The target is an OmpA-like domain-containing protein from an unclassified Nitrobacter.

Target sequence: MAALLKSNPTLKIFIIGHTDGKGEFEYNIKLSGKRATAVAIVLTKDHEISAARIITRGLGPLAPVATNRTEDGREKNRRVELVEQ

Starting minibinder sequence: MKFEEKKEEFLKKFREFAERVGLVVYEIEEKEGGGVTIIVDLSKMSLEDVLELLKLVDPYEEERVLDAEVEQTEENIFLIIEFSLKNQ

Folding the sequences together gives this model.
């Protein structure tokens, strides 16, 4: 990820946080946003990547990739994605 | 699951993670009353290991049995993980 951004200096990304479907919606939106921001901080501190190339968002439980009915599915949904613009 | 059981579950997973990646940890402090504070230096971790650490923390923070915050200094980036008791 960091190497891709360094070798492609015009590349812009979204960093998108996600939760599983448990808990309060607004709390999960905030938590997922906090996680995206944490990843952005790490990515920009040590790899000389400009914060201007990064947009962070928290989607909470809004974009599951697996069922929230099982722990295995919930584990897959608890993630941070780096997505090309 | 009770607070103490979740705390011990997390600590076991965290120690296993730390050993596996060779984590240069910062500090583990057990507080009176059973709370725990862990400080992890993220500055020299790979992004992949940071993502895995956050994934380890997330289910516990979603359940509100811990709080995890990033603090950035001029030299370091820390993740401060705190298992809080109900009154803290």
């Amino acid at each position: 990820m960091a190497a891709l951004l360094k070798s492609n200096p015009t590349l812009k990304i979204f960093i998108i946080g996600h939760t599983d479907g448990k808990g309060e919606f607004e709390y999960n939106i905030k938590l997922s946003g906090k996680r995206a921001t944490a990843v952005a901080i790490v990515l920009t501190k040590d790899h000389e990547i400009s914060a201007a190339r990064i947009i962070t968002r928290g989607l909470g439980p809004l974009a599951p990739v697996a069922t929230n009915r099982t722990e295995d599915g919930r584990e897959k949904n608890r993630r941070v994605e780096l997505v090309e613009q | 699951m009770k607070f103490e059981e979740k705390k011990e579950e997390f600590l076991k997973k965290f120690r296993e993670f730390a050993e596996r990646v060779g984590l240069v940890v910062y500090e583990i402090e057990e507080k009176e009353g059973g709370g725990v504070t862990i400080i992890v230096d993220l500055s020299k971790m790979s992004l992949e290991d940071v993502l895995e650490l956050l994934k380890l923390v997330d289910p516990y923070e979603e359940e509100r049995v811990l709080d995890a915050e990033v603090e950035q200094t001029e030299e370091n980036i820390f993740l401060i993980i705190e298992f809080s008791l109900k009154n803290q």

All structures and outcomes here are computed predictions, and none has been confirmed by experiment.

## Step 1: Position 54

Binder Leu54, which lies in the second helix against target Arg35, changes to Val. With this replacement in place, the binder is predicted to fall far short of the starting design, which remains the incumbent. No reliable binding arrangement emerges. Valine is shorter and branches close to the backbone, so it may suit this helical site poorly.

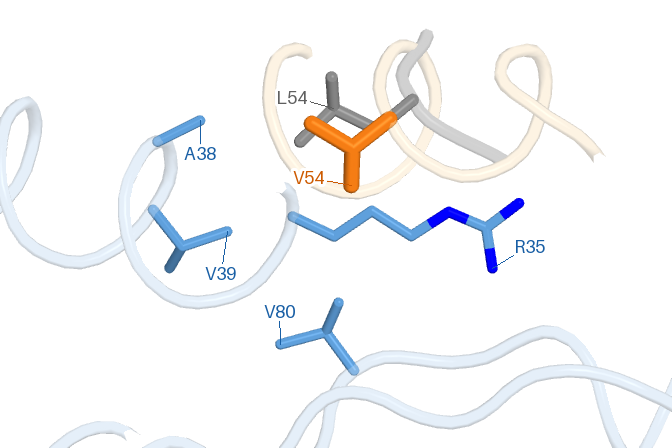
Leu54 to Val, with the old side chain gray, the new one orange, and target Arg35, Ala38, Val39 and Val80 blue. Dashes in these pictures mark polar contacts in a single prediction; the text follows the consensus of the predictions, so the two can differ.

## Step 2: Position 62

Binder Glu62 changes to Met. This helical glutamate rests against target Thr19, Leu31 and Arg78, near the similarly charged Asp20. Predicted association is strongly disfavored relative to the incumbent, and the binder cannot be placed with confidence. The polar carboxylate may be worth more than any relief from charge repulsion.

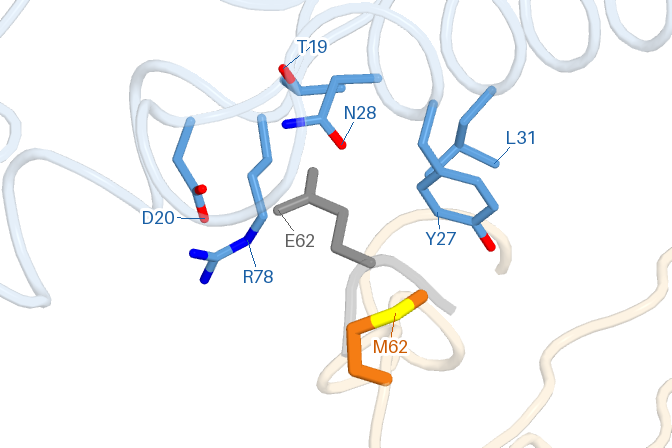
Glu62 to Met, overlaid on the earlier pose, with target Thr19, Asp20, Leu31 and Arg78.

## Step 3: Position 77

Binder Ile77, a fourth-strand residue touching target Ile41, Val42 and Lys45, changes to Phe. The prediction is a much worse binder, with no dependable docking arrangement. The aromatic ring is probably too bulky for this patch.

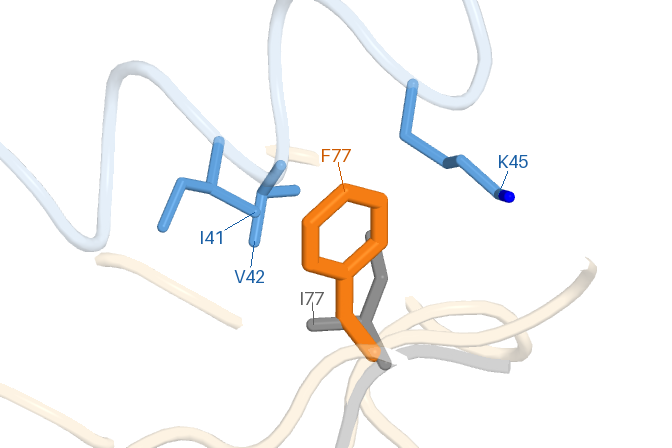
Ile77 to Phe, overlaid on the earlier pose, with target Ile41, Val42 and Lys45.

## Step 4: Positions 55, 57 and 68

The binder receives Lys55 to Arg, Val57 to Ile and Ala68 to Ser. In its second helix, Lys55 lies against target Glu75 and Val57 grazes target Arg35. In its third strand, Ala68 makes a backbone hydrogen bond to target Lys34. The computed verdict is a gain, and all three replacements enter the incumbent.

Ile57 now packs against target Arg35, while Ser68 hydrogen-bonds to that arginine and keeps the backbone bond. Arg55 only brushes target Arg78, and binder Glu69 loses its salt bridge to target Lys34. Fuller engagement of the target's Arg35 may explain the gain, but no single replacement can be credited.

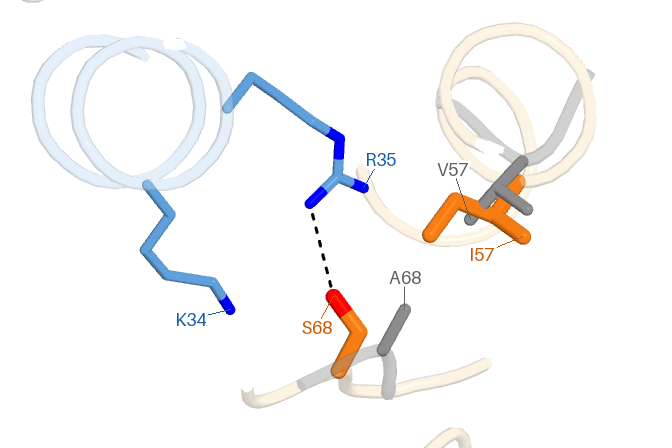
Ala68 to Ser and Val57 to Ile, with target Lys34 and Arg35.

## Step 5: Positions 68, 75 and 76

The binder replacements are Ser68 to Asn, Glu75 to Tyr and Asn76 to Gln. The serine bonds to target Lys34 and Arg35, while the two loop residues skim target Lys45. Together the changes seem to hurt predicted binding badly.

Asn68 keeps only the backbone bond, and neither new loop residue holds a contact. Binder Glu62 and Val70 gain interactions, but its Leu42, Leu54 and Ile57 lose packing, which suggests an unfavorable shift across the interface.

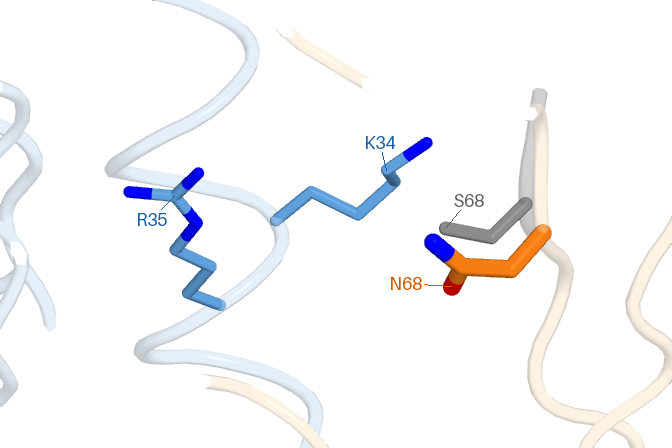
Ser68 to Asn, with target Lys34 and Arg35.

## Step 6: Positions 62, 70 and 75

The binder takes Glu62 to Ser, Val70 to Leu and Glu75 to Met. Its Glu62 touches target Thr19, Leu31 and Arg78, its third-strand Val70 meets target Ala38, and its Glu75 grazes target Lys45. Put simply, this binder is expected to hold much less tightly.

Ser62 hydrogen-bonds to target Asn28 and the backbone of target Lys22, Leu70 retains the alanine contact, and Met75 finds no lasting partner. The new bonds may be a poor exchange for glutamate's reach and charge.

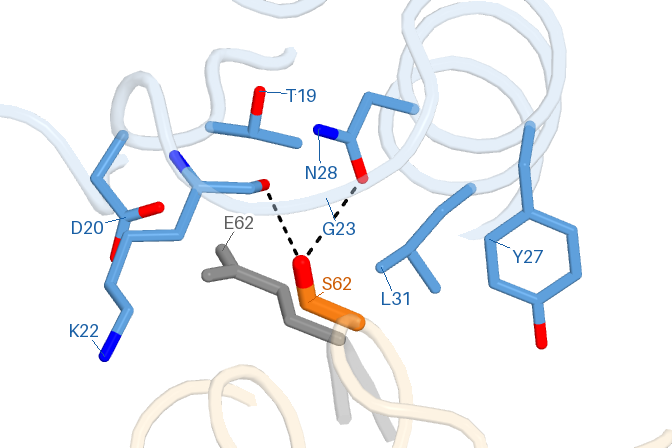
Glu62 to Ser, with target Thr19, Asp20, Lys22, Asn28 and Leu31.

## Step 7: Position 58

Binder Asp58, a helical residue that packs and forms a salt bridge with target Arg35, changes to Ala. With alanine in place, the binder is predicted to outbind the incumbent and so succeeds it.

Ala58 makes a backbone hydrogen bond to target Arg35 and touches target Arg78. Binder Glu62 now packs and pairs with that same Arg35 and bonds to the backbone of target Asp20. In exchange, binder Leu54 and Ile57 lose their packing on target Arg35, and binder Glu61 its salt bridge to target Lys34. The smaller side chain plausibly lets the arginine settle among better partners, so an existing salt bridge need not be the best one available.

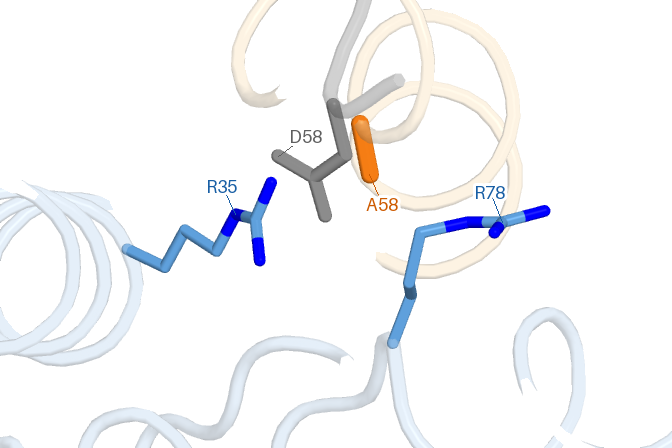
Asp58 to Ala, with target Arg35 and Arg78.

## Step 8: Positions 37, 70 and 80

The binder's strands receive Thr37 to Arg, Val70 to Pro and Ile80 to Glu. Only Val70 steadily touches the target, at Ala38 and Ile41. The variant is predicted to be a worse binder.

Pro70 keeps target Ala38 but loses Ile41, the other two remain out of contact, and packing shifts elsewhere. Proline lacks the backbone NH used in strand pairing, and glutamate removes a hydrophobic side chain, so either could unsettle the sheet.

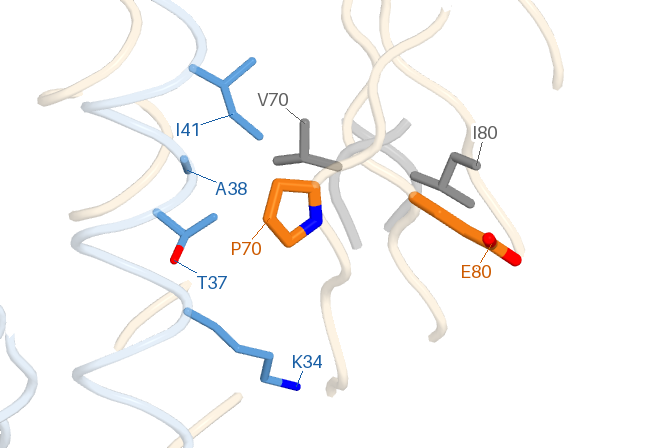
Val70 to Pro and Ile80 to Glu, with target Lys34, Thr37, Ala38 and Ile41.

## Step 9: Positions 44, 55 and 62

The binder replacements are Lys44 to Arg, Arg55 to Lys and Glu62 to Asp. In the incumbent, loop residue Lys44 grazes target Asp46, and Arg55 engages the target's Glu75 backbone and Arg79. Glu62 contacts target Thr19, Asp20, Arg35 and Arg78. The calculation returns a loss.

Arg44 gains a backbone bond to target Asp46, Lys55 bonds to the target backbone at Glu75 and Arg78, and Asp62 retains the salt bridge. However, contacts with target Thr19, Arg79 and Val42 are lost, as is binder Glu61's bond to target Tyr27. These losses may outweigh the additions.

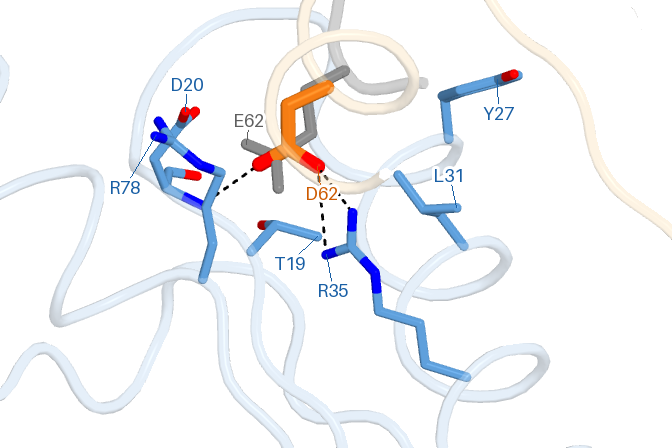
Glu62 to Asp, with target Thr19, Asp20, Arg35 and Arg78.

## Step 10: Positions 23, 61 and 69

The binder takes Leu23 to Ala, Glu61 to Asp and Glu69 to Asp. Loop residue Leu23 has no stable target contact, and strand residue Glu69 brushes target Lys34. Helical Glu61 makes a backbone bond to target Tyr27, touches target Leu31 and pairs with target Arg35. The set appears to weaken modelled binding greatly.

Asp61 keeps the first two contacts but loses the salt bridge, perhaps because it is too short. Contacts at the other two sites are unchanged, although removing Leu23 could affect the binder's fold.

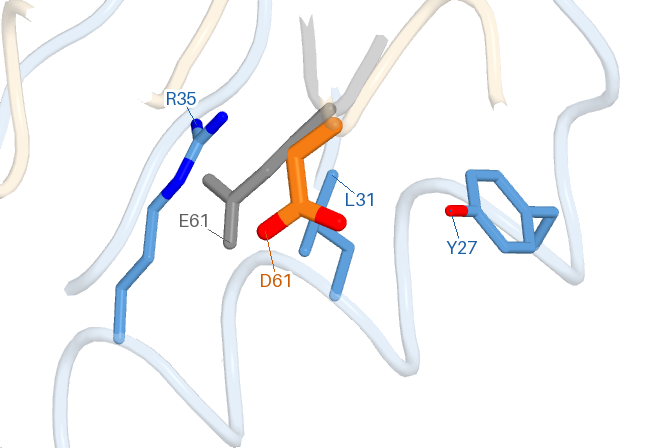
Glu61 to Asp, with target Tyr27, Leu31 and Arg35.

## Step 11: Positions 61, 70 and 77

The binder receives Glu61 to Arg, Val70 to Leu and Ile77 to Leu. The glutamate pairs with target Arg35, while the strand residues together cover target Ala38, Ile41, Val42 and Lys45. In short, the predicted grip is far weaker. No trustworthy complex forms, possibly because one arginine now faces another, though the leucines may also fit badly.

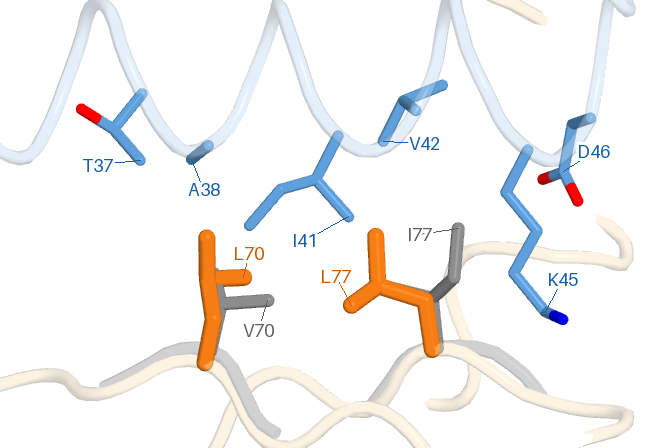
Ile77 to Leu and Val70 to Leu, overlaid on the earlier pose, with target Ala38, Ile41, Val42 and Lys45.

## Step 12: Position 6

Binder Lys6, a first-helix residue without lasting target contact, changes to Leu. With this replacement, the binder is predicted to roughly match the incumbent, which is retained.

Leu6 also stays off the target, which probably explains the tolerance. Elsewhere, binder Glu63 gains a salt bridge to target Lys22, and binder Glu62 loses packing on target Arg35.

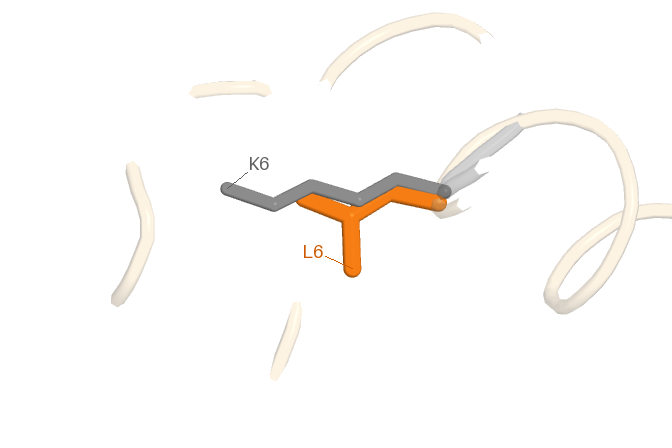
Lys6 to Leu, with no target residue near enough to draw.

## Step 13: Positions 51, 61 and 62

The binder's second helix takes Leu51 to Arg, Glu61 to Ile and Glu62 to Tyr. Leu51 rests on target Val80, and both glutamates pair with target Arg35. Computed association is heavily disfavored, and the binder's placement becomes uncertain. Removing both acids while putting a charge at a hydrophobic contact is a likely cause.

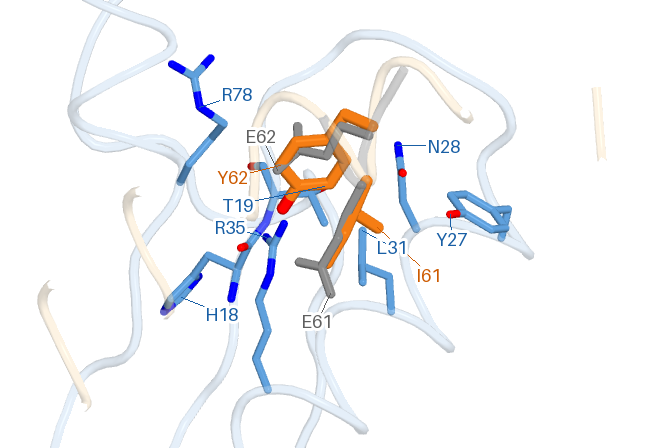
Glu62 to Tyr and Glu61 to Ile, overlaid on the earlier pose, with target Tyr27, Leu31, Arg35 and Arg78.

## Step 14: Positions 31, 72 and 77

The binder's strands receive Lys31 to Leu, Gln72 to Val and Ile77 to Val. Lys31 has no regular target partner, Gln72 touches target Ile41, and Ile77 meets target Ile41, Val42 and Lys45. The prediction is a better binder, and all three replacements are carried forward.

Both valines lie against target Lys45, Val77 also keeps target Ile41, and the new leucine stays out of contact. Binder Ser43 gains a hydrogen bond to target Asp46, while binder Thr73 and Glu74 lose backbone bonds to target Lys45. Compact, strand-favoring valines may fit this shallow patch well, but their separate effects are unknown.

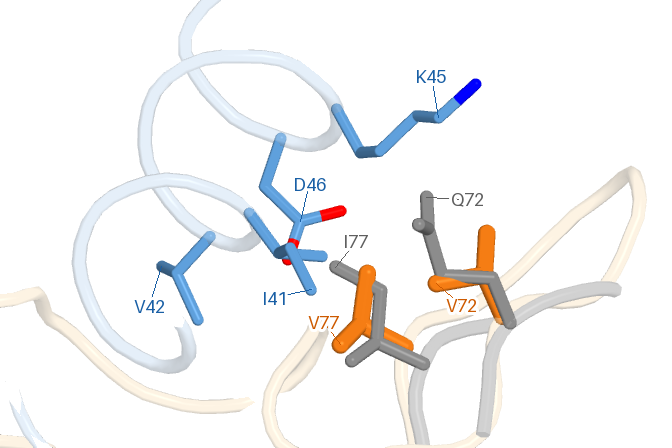
Ile77 to Val and Gln72 to Val, with target Ile41, Val42, Lys45 and Asp46.

## Step 15: Position 42

Binder Leu42, a loop residue resting on target Val42, changes to Tyr. The computed result is a large loss.

Tyr42 reaches target Ala38 as well as Val42, and binder Leu54 also meets that alanine. However, binder Ser43 loses its bond to target Asp46, and binder Leu51 leaves target Val39. The larger ring may wedge neighboring contacts apart.

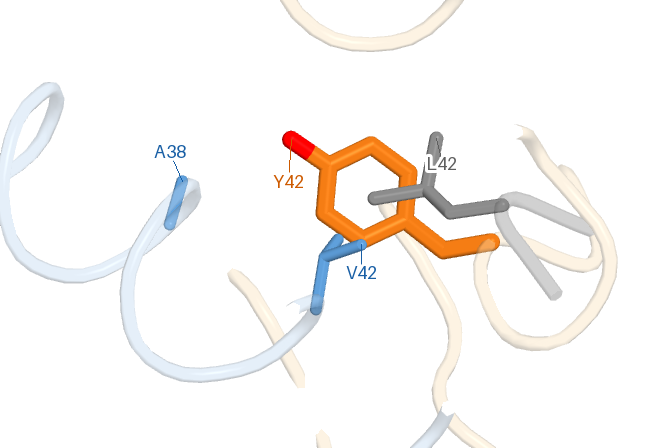
Leu42 to Tyr, with target Ala38 and Val42.

## Step 16: Positions 48, 64 and 69

The binder replacements are Glu48 to Ala, Arg64 to Gln and Glu69 to Ile. Helical Glu48 skims target Met1, and Glu69 skims target Lys34. Loop residue Arg64 pairs with target Glu24 and lies against target Tyr27. The combination seems to reduce predicted binding.

Gln64 keeps the tyrosine contact, while Ala48 and Ile69 hold none. Losing the arginine's salt bridge is a plausible cause, even though binder Glu61 regains one with target Lys34.

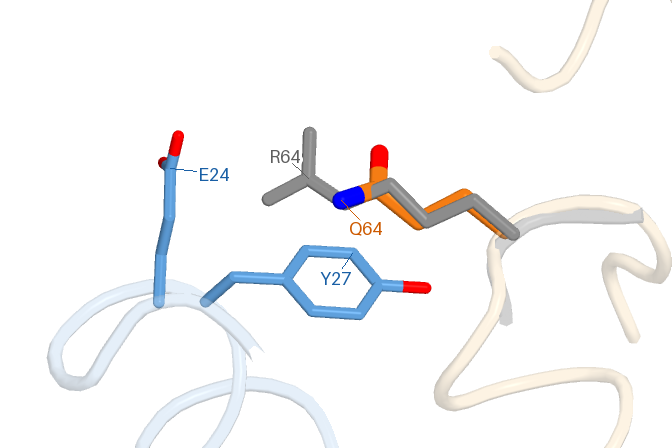
Arg64 to Gln, with target Glu24 and Tyr27.

## Step 17: Position 55

Binder Arg55, which bonds to the backbone of target Glu75 and lies along target Arg79, changes to Asp. Simply stated, the binder is expected to stick less tightly. Asp55 only grazes target Arg78 and Arg79. Despite these positive neighbors, the site apparently favors a long hydrogen-bond donor over a short acid.

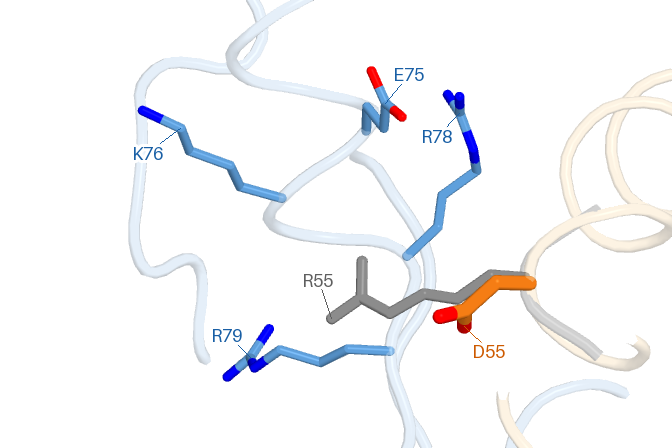
Arg55 to Asp, with target Glu75, Lys76, Arg78 and Arg79.

## Step 18: Positions 61, 62 and 69

The binder takes Glu61 to Trp, Glu62 to Arg and Glu69 to Ile. The first two glutamates pair with target Arg35, and the third brushes target Lys34. With these replacements, the binder is predicted to underperform the incumbent by a wide margin. No convincing bound arrangement appears, probably because bulk and positive charge replace the target arginine's acidic partners.

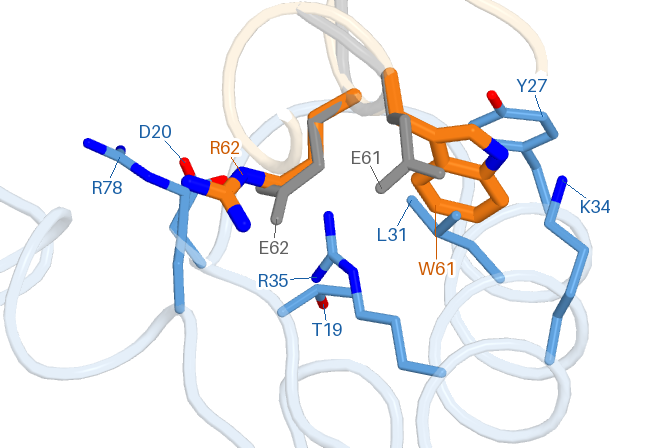
Glu62 to Arg and Glu61 to Trp, overlaid on the earlier pose, with target Asp20, Tyr27, Arg35 and Arg78.

## What the target favors

The best design is the incumbent from step 14, predicted to bind far better than the start. It carries Lys31 to Leu, Lys55 to Arg, Val57 to Ile, Asp58 to Ala, Ala68 to Ser, Gln72 to Val and Ile77 to Val, and its interface is modelled with confidence.

Final sequence: MKFEEKKEEFLKKFREFAERVGLVVYEIEELEGGGVTIIVDLSKMSLEDVLELLRLIAPYEEERVLDSEVEVTEENVFLIIEFSLKNQ

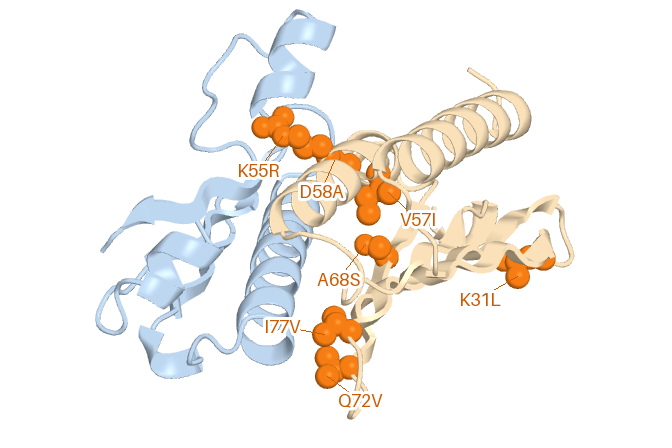
The final complex, with the target pale blue, the binder pale orange and side chains that differ from the start as orange spheres.

The predictions favor glutamates at binder positions 61 and 62, both paired with target Arg35, and a small alanine at 58. Every variant altering either glutamate fares worse, although only Glu62 to Met is tested alone. Around this center, binder Arg55 reaches the backbone of target Glu75, binder Arg64 pairs with target Glu24, and binder Asp67 and Ser68 hold target Lys34.

On the hydrophobic side, the predictions favor modest aliphatic side chains. Binder Leu42, Leu47 and Leu51 cover target Val39, Val42, Leu43 and Val80, while binder valines at 70, 72 and 77 cover target Ala38, Ile41 and Lys45. The clearest things to avoid in the binder are aromatic rings at 42 and 77, valine in place of Leu54, aspartate at 55, and loss of the glutamates facing target Arg35.